A surface that mixes hydrophobic side chains with acidic and basic ones poses a chemical problem: whatever covers it displaces water from both kinds of group, and the new contacts have to make that exchange worthwhile. Here the surface is formed largely by strands and loops of a lipid/polyisoprenoid-binding YceI-like domain-containing protein from Cyclobacteriaceae, and the binder is a helical minibinder of 72 residues.

Target sequence: MKRFILFIFFWLMAIGGYAQNLQSESGYIKFFSSALIEDITAENEQASALFNLKTGEVVFLIPIAGFEFRKSLMQEHFNENYMESDIYPEAYFKGKISGFDPSQPENNAIAEGELTIHGVSSEVKIPGKLFFIDGQVRMESVFDVKLEDYQIEIPKLMFQKIAEVVEVTVRFEFQNKE

Starting binder: RRRRRRRRRQRVIASLESDDEVEEYERRRREAALALAAEAMERHAEGGGDGFDIEDDIDKADELWEAYYASQ

Backbone model:
Amino acid sequence: MKRFILFIFFWLMAIGGYAQNLQSESGYIKFFSSALIEDITAENEQASALFNLKTGEVVFLIPIAGFEFRKSLMQEHFNENYMESDIYPEAYFKGKISGFDPSQPENNAIAEGELTIHGVSSEVKIPGKLFFIDGQVRMESVFDVKLEDYQIEIPKLMFQKIAEVVEVTVRFEFQNKE
Amino acid sequence: RRRRRRRRRQRVIASLESDDEVEEYERRRREAALALAAEAMERHAEGGGDGFDIEDDIDKADELWEAYYASQ
């Protein structure tokens, strides 16, 4: 009986290990760039995230080819000329989110870590919001990305160009299955 | 040198016959990388391991899926 109870406890700990990381159910990224003729926006609904509530550790993985543009020519240029997505197919972030309390429905938080875009890594500190509502966790942030920091060249011969600094909006949703 | 492993993805894609197969391969590759990262994050949270590096997890995922498709 005592050995059987130890086996059950071990199984519960193993199951609990799987629940320590939240995997995103949806990941949305939008970027906005001012441009000469009309502003350029792109949306990506294929992004994924992992978030550990115990440690605050977080990973984001963004397929660059998942960005959708209104104009297919701009999407082609983005992938081929700006991002080189055949060489650098993902952007990713590894870091830690701090400043949150899961007992509070709304939190201001800060993500600190390494953001890699176009194969170039930069240390960043990005403020955002965390929501703990109805067994869900939602992350939201708006921040700027300077293309030069990631060695992304702006093609000189294009009439419509992505700006040197773009505004990024992110929203991720996780199920908190305690 | 590990730089040549990045060309592994391109070789797999060239061996596939349709856009649907390429999309499935890319999805599998990313899912494998996330699973490796999740495992490393759990070990680190439990006080074990040396931490994790998502780039290494991506490289490992690419290597595993290349071996799988080469065996087809």
């Amino acid at each position: 009986m005592k050995r059987f109870i130890l086996f059950i406890f071990f199984w519960l700990m193993a199951i609990g290990g799987y629940a320590q990381n939240l995997q995103s159910e949806s990941g949305y990224i939008k970027f906005f760039s001012s441009a000469l003729i009309e502003d350029i926006t792109a949306e990506n609904e294929q992004a994924s995230a992992l978030f550990n509530l115990k440690t605050g550790e977080v990973v984001f993985l963004i397929p660059i080819a998942g960005f959708e543009f209104r104009k297919s020519l701009m999407q082609e240029h983005f992938n081929e000329n700006y991002m080189e997505s055949d060489i650098y197919p993902e952007a990713y972030f590894k870091g830690k989110i701090s400043g949150f309390d899961p007992s509070q429905p709304e939190n201001n938080a800060i993500a600190e870590g390494e953001l890699t875009i176009h194969g170039v890594s930069s240390e960043v500190k990005i403020p955002g919001k965390l929501f703990f509502i109805d067994g869900q966790v939602r992350m939201e942030s708006v921040f700027d990305v300077k293309l030069e920091d990631y060695q992304i060249e702006i093609p000189k011969l294009m009439f419509q160009k992505i700006a040197e600094v773009v505004e990024v909006t992110v929203r991720f949703e996780f199920q908190n299955k305690e | 040198r590990r730089r040549r492993r990045r060309r592994r993805r391109q070789r797999v894609i060239a061996s596939l016959e349709s856009d649907d197969e390429v999309e499935e391969y890319e999805r599998r590759r990313r899912e494998a990388a996330l699973a490796l990262a999740a495992e490393a994050m759990e070990r680190h949270a439990e006080g074990g391991g040396d931490g994790f590096d998502i780039e290494d997890d991506i490289d490992k995922a690419d290597e595993l899926w290349e071996a799988y498709y080469a065996s087809q």

Every structure and binding effect described here is computed, and none has been measured. Each step makes a mutation in the incumbent, the best binder so far, and is judged against it.

## Step 1

Problem: The binder's G51 lies in a loop and makes no lasting contact with the target. Does G to D at position 51 undermine what the incumbent does well?

Solution: No, it is predicted to keep pace, and the incumbent stays. D51 forms a salt bridge with target K94 while lying near the similarly charged E57. The bridge may only just repay the cost of drawing charges out of water.

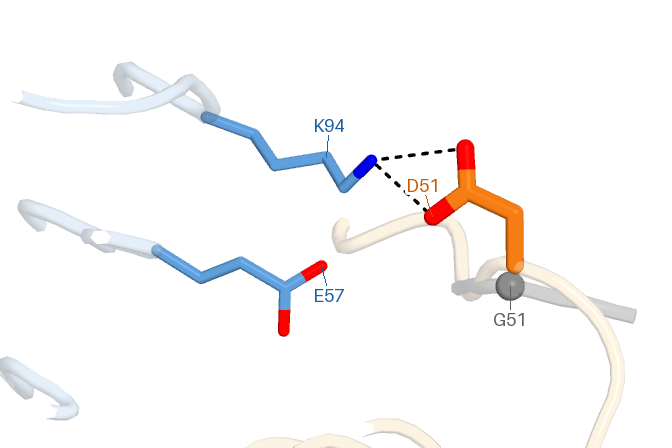
G to D at position 51, with the old residue in gray, the new one in orange and target E57 and K94 in blue. Throughout, dashed lines are the polar contacts of just the one model drawn; only those that persist from model to model count as bonds in the text.

## Step 2

Problem: In helix 3, the binder's I58 rests against target Y92. Would binding be better or worse after I to V at position 58?

Solution: Worse, by prediction, so I58 stays. Valine loses the contact with Y92 and only grazes target L61 and E90. Being one carbon smaller, it probably cannot reach the aromatic ring.

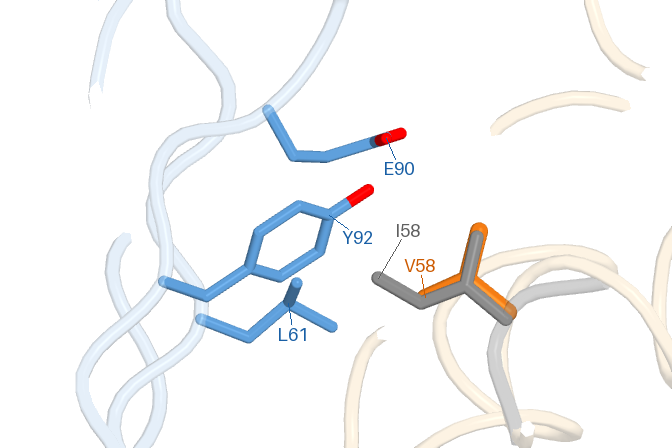
I to V at position 58, with target L61, E90 and Y92.

## Step 3

Problem: The binder's R30, in helix 2, lies against target L61 and P63. Can you explain what R to E at position 30 does to binding?

Solution: It impairs predicted binding and is dropped. Glutamate keeps those contacts, and binder M41 gains one with target V59, but a negative charge now sits near target E90. Repulsion is the likely cost.

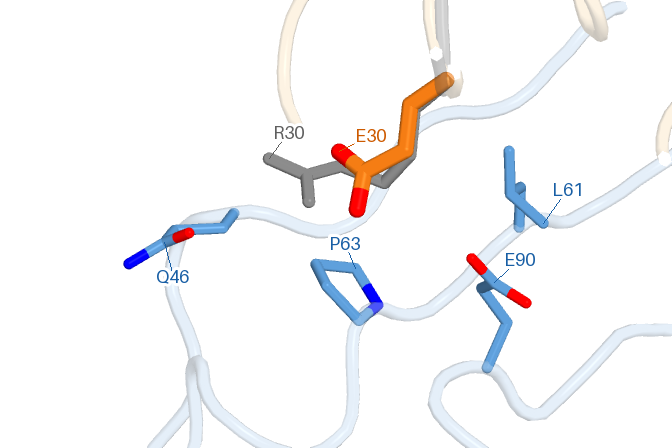
R to E at position 30, with target Q46, L61, P63 and E90.

## Step 4

Problem: L34, in the binder's helix 2, nestles against target S48, L50 and L61. Hypothetically, would L to R at position 34 make binding worse or better?

Solution: Far worse in the model, so L34 stays. Arginine still touches S48 and hydrogen-bonds to it, but loses both target leucines. A charged group seems a poor replacement for hydrocarbon on this greasy patch.

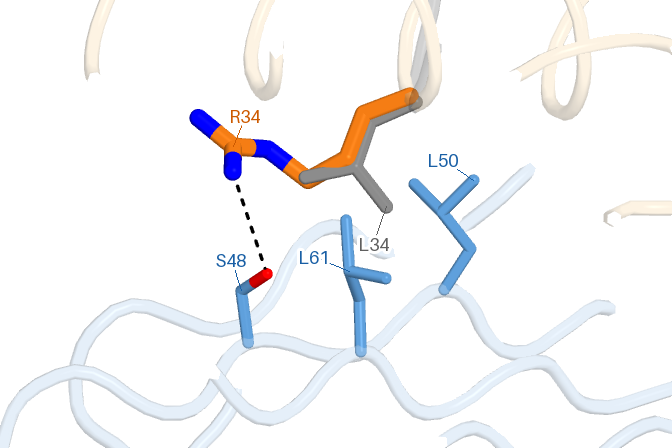
L to R at position 34, with target S48, L50 and L61.

## Step 5

Problem: The binder's D57, in helix 3, has no consistent partner on the target. Does D to L at position 57 undermine the incumbent's strengths?

Solution: No, it builds on them: predicted binding improves, and this design becomes the incumbent. L57 has no consistent partner either. Elsewhere, binder M41 gains contact with target F51 and V59, and binder I54 with target K94, while binder F52 loses its backbone hydrogen bond to K94. The benefit is presumably indirect, perhaps because leucine favors a helix more than aspartate does and removes a charge from an acidic stretch.

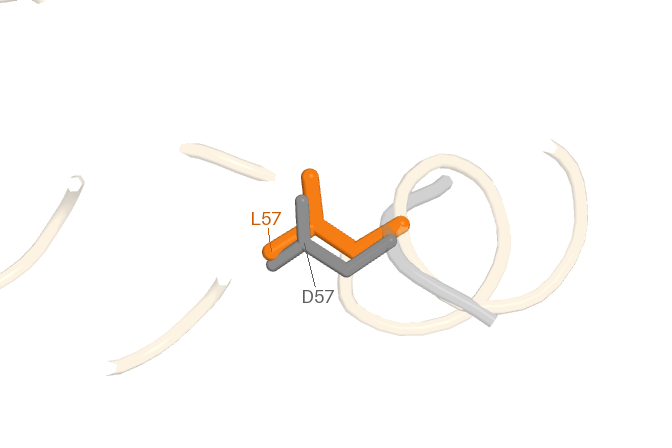
D to L at position 57, with no target residue near enough to draw.

## Step 6

Problem: From helix 2, the binder's R29 forms a salt bridge with target E90. Would the binder bind better or worse after R to F at position 29?

Solution: Much worse, according to the prediction, and R29 is kept. Phenylalanine touches E90 but cannot pair with its charge, and the binder shifts on the target. Binder R9 leaves target D86 and P89 to bridge to E90, and binder A35 meets target L12. The original salt bridge may help hold the binder in place.

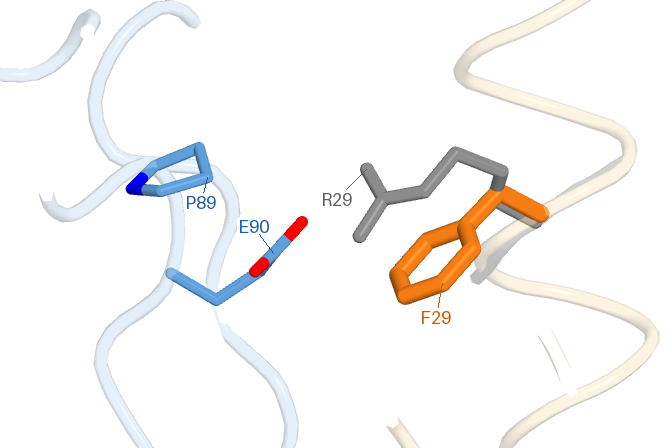
R to F at position 29, with target P89 and E90.

## Step 7

Problem: The binder's R9, in helix 1, hydrogen-bonds to the backbone of target D86 and leans on P89. What does R to F at position 9 do to binding?

Solution: It weakens computed binding, so R9 stays. The ring keeps the P89 contact but cannot donate the hydrogen bond. Binder Q10 takes over bonding to D86, and binder E26 is no longer close to the like charge of target E90, yet these changes apparently do not make up for the arginine.

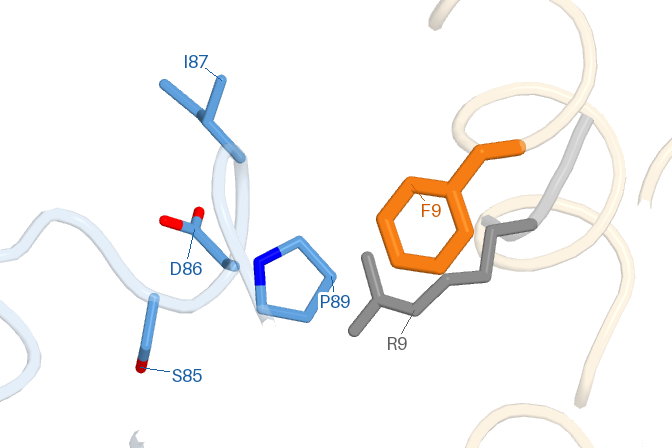
R to F at position 9, with target S85, D86, I87 and P89.

## Step 8

Problem: The incumbent now carries L57, and its loop residue G51 still lacks a regular target contact. On this background, would G to D at position 51 make binding worse or better?

Solution: Neither, as modelled, and the mutation is not kept. D51 bridges to target K94, this time without an evident conflict with E57, and binder R6 gains a salt bridge with target D86. Repulsion alone therefore seems unlikely to explain step 1.

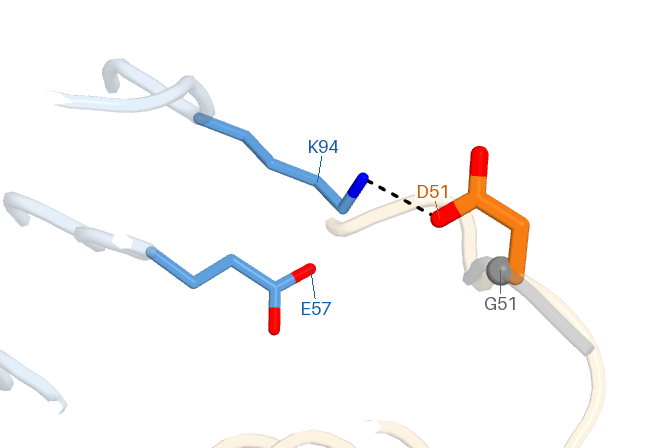
G to D at position 51, with target E57 and K94.

## Step 9

Problem: I54, in the binder's helix 3, fits against target V59, Y92 and K94. Does I to Y at position 54 undermine what the incumbent achieves?

Solution: Yes, predicted binding suffers, and I54 stays. Tyrosine keeps V59 and Y92 and reaches target L61, but gives up K94, while binder L34 loses target S48. The larger, flat ring may disturb a fit that suits a compact, branched side chain.

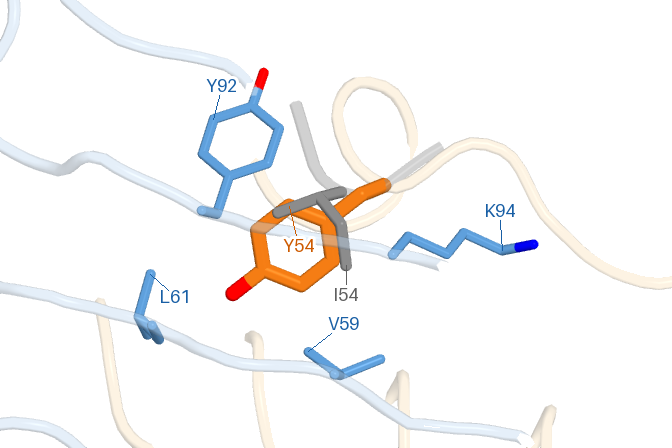
I to Y at position 54, with target V59, L61, Y92 and K94.

## Step 10

Problem: The binder's R29 still pairs with the charge of target E90 from helix 2. Would binding be better or worse after R to Y at position 29?

Solution: Far worse, the model suggests, so the incumbent stands. Tyrosine touches and hydrogen-bonds to E90. Binder R9 again trades its bond to target D86 for a bridge to E90, and binder E26 no longer lies near that acid. Both aromatic replacements fare badly, which points to a need for arginine's charge or flexible reach.

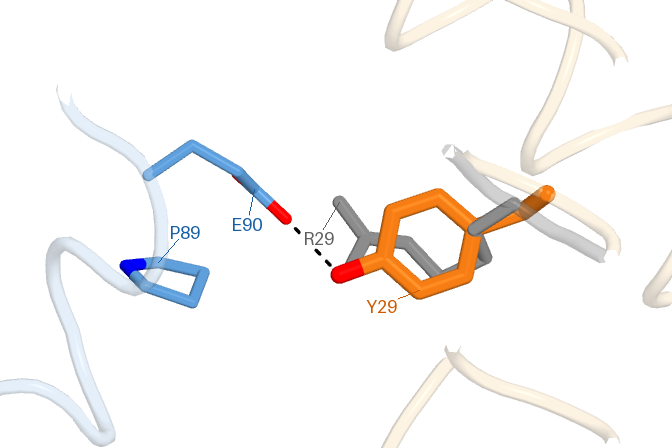
R to Y at position 29, with target P89 and E90.

## Step 11

Problem: Early in helix 1, the binder's R2 touches target G119 and hydrogen-bonds to its backbone. Can you explain the effect of R to A at position 2 on binding?

Solution: It enhances predicted binding, and A2 joins L57 in the new incumbent. Alanine sits against target Y88 instead, while binder R6 gains close contact and a salt bridge with target D86. A small, neutral residue may let this arginine-rich helix settle better along the target loop. The R6 bridge is probably not the whole reason, since it also appears in step 8 without a gain.

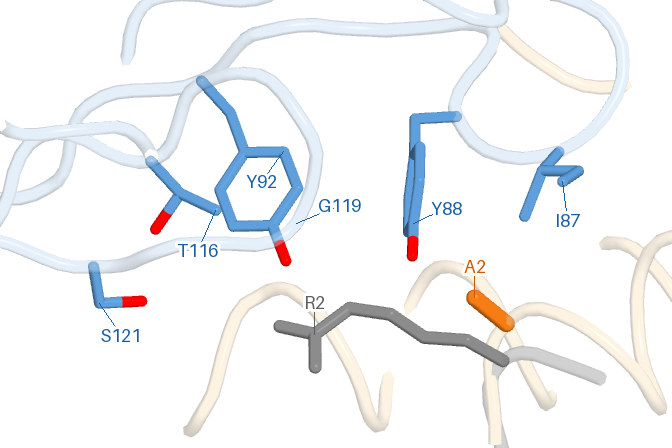
R to A at position 2, with target residues including I87, Y88 and G119.

## Step 12

Problem: The binder's A33, in helix 2, only brushes target L61. Hypothetically, would A to L at position 33 make binding worse or better?

Solution: Neither is predicted, so A33 stays. Leucine contacts target L61 and E90. Binder R9 gains a hydrogen bond to the backbone of target I87, binder E55 gains one to target Y92, and binder L34 meets target Q23. However, binder R30 loses L61, and binder A45 loses its backbone hydrogen bond to target K54. The gains and losses plausibly cancel.

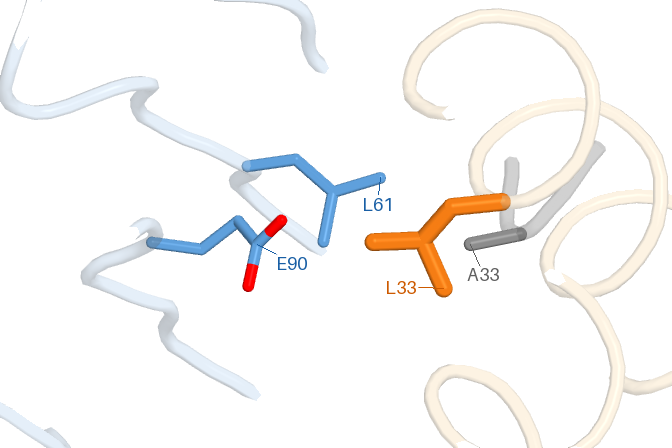
A to L at position 33, with target L61 and E90.

## Step 13

Problem: S15, in the binder's helix 1, does not reliably touch the target. Does S to T at position 15 undermine the incumbent?

Solution: No, computed binding holds level, and S15 is retained. Threonine finds no partner either, so its extra methyl group probably matters little to the interface.

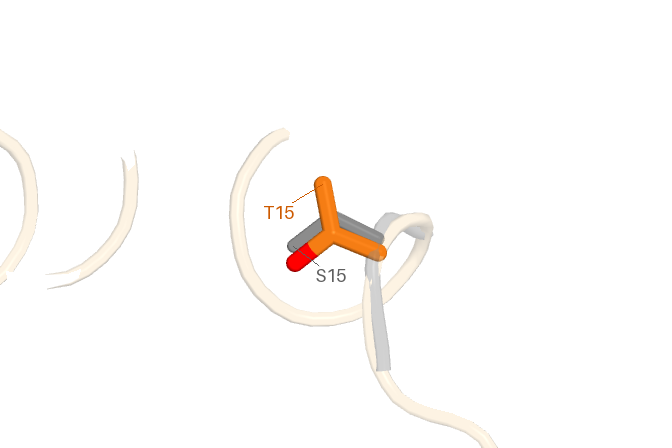
S to T at position 15, with no target residue within drawing range.

## Step 14

Problem: With both A2 and L57 in place, the binder's loop residue G51 remains without a stable target contact. Would binding now be better or worse after G to D at position 51?

Solution: Neither, it is expected to be similar, and glycine stays. The salt bridge to target K94 forms again. Its failure to help on three backgrounds suggests that it brings little net energy.

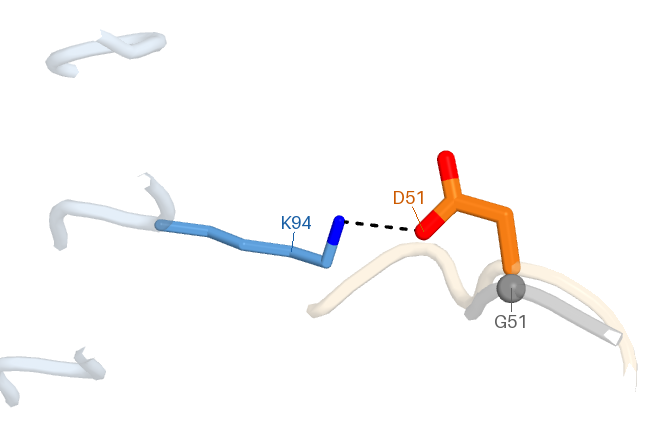
G to D at position 51, with target K94.

## Step 15

Problem: The binder's R6, in helix 1, lies along target D86 and I87 and forms a salt bridge with D86. What does R to K at position 6 do to binding?

Solution: It leaves predicted binding essentially unchanged, and R6 stays. Lysine reproduces the same contacts, so either long, positive side chain appears to serve.

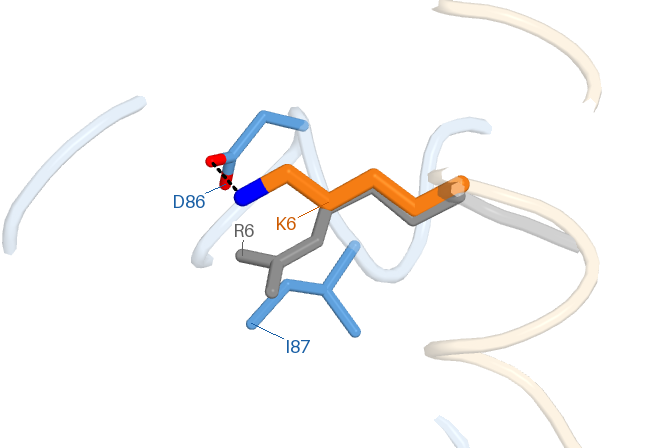
R to K at position 6, with target D86 and I87.

## Step 16

Problem: L64, in the binder's helix 3, makes no persistent contact with the target. Would L to Y at position 64 make this binder worse or better?

Solution: Neither, in the prediction, so the incumbent is unchanged. Tyrosine also fails to engage the target, which probably explains why its ring and hydroxyl add nothing.

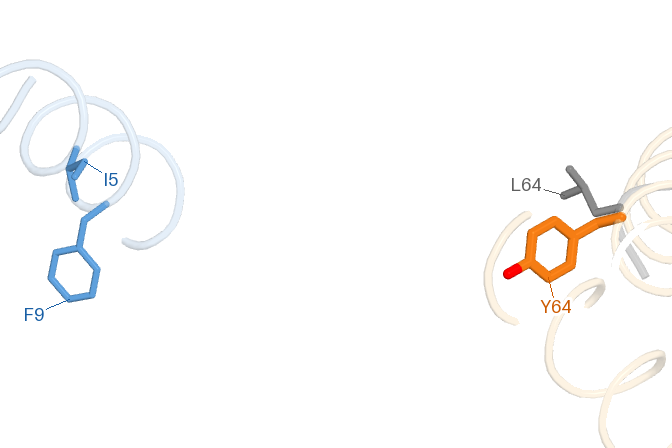
L to Y at position 64, with target I5 and F9.

## Step 17

Problem: The binder's L64 remains in helix 3 without a regular target partner. Does L to I at position 64 undermine what the incumbent does well?

Solution: No, modelled binding keeps pace, and L64 stays. Isoleucine makes no lasting contact either. Together with step 16, this suggests a position that tolerates different side-chain shapes.

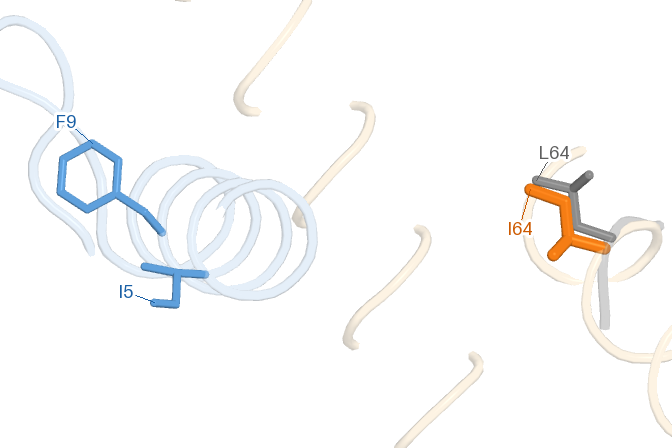
L to I at position 64, with target I5 and F9.

## The resulting design

The best design is the incumbent from step 11, carrying D to L at position 57 and R to A at position 2. It is predicted to bind far better than the starting binder, and its interface is modelled with confidence.

Final sequence: RARRRRRRRQRVIASLESDDEVEEYERRRREAALALAAEAMERHAEGGGDGFDIEDLIDKADELWEAYYASQ

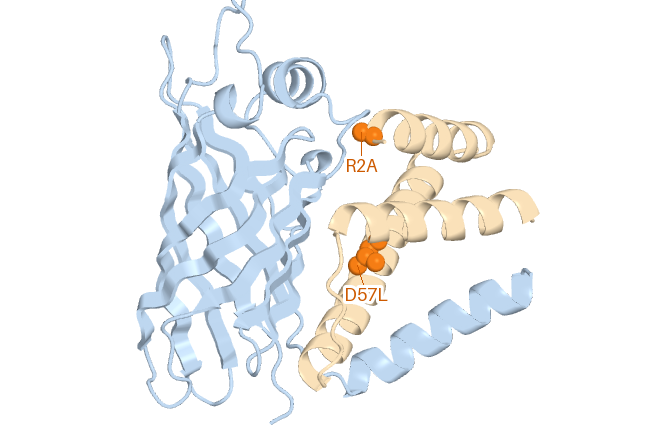
The whole final complex, with the target in pale blue, the binder in pale orange and the side chains changed from the start, A2 and L57, as orange spheres.

## What this target wants

Against the target's strands, the predictions favor aliphatic binder side chains of the proper size: leucine at 34 on target S48 and L50, isoleucine at 54 on target Y92 and K94, and isoleucine at 58 on Y92. Binder M41 and F52 also cover this surface, although no step tests them.

Around target D86 and E90, the predictions favor positive binder residues: arginine at 29 for the E90 salt bridge, arginine at 9 for the D86 backbone, and arginine or lysine at 6 for the D86 side chain. Arginine also suits binder position 30, beside target L61 and P63. Alanine at 2 and leucine at 57 are preferred to the charged originals, probably in part through their effects on other binder residues.

The changes to avoid most, by prediction, are an aromatic ring at binder position 29 and arginine at 34, followed by phenylalanine at 9, glutamate at 30, tyrosine at 54 and valine at 58. The mutations tried at 15, 33, 51 and 64 are tolerated but bring no predicted gain, even where they add contacts.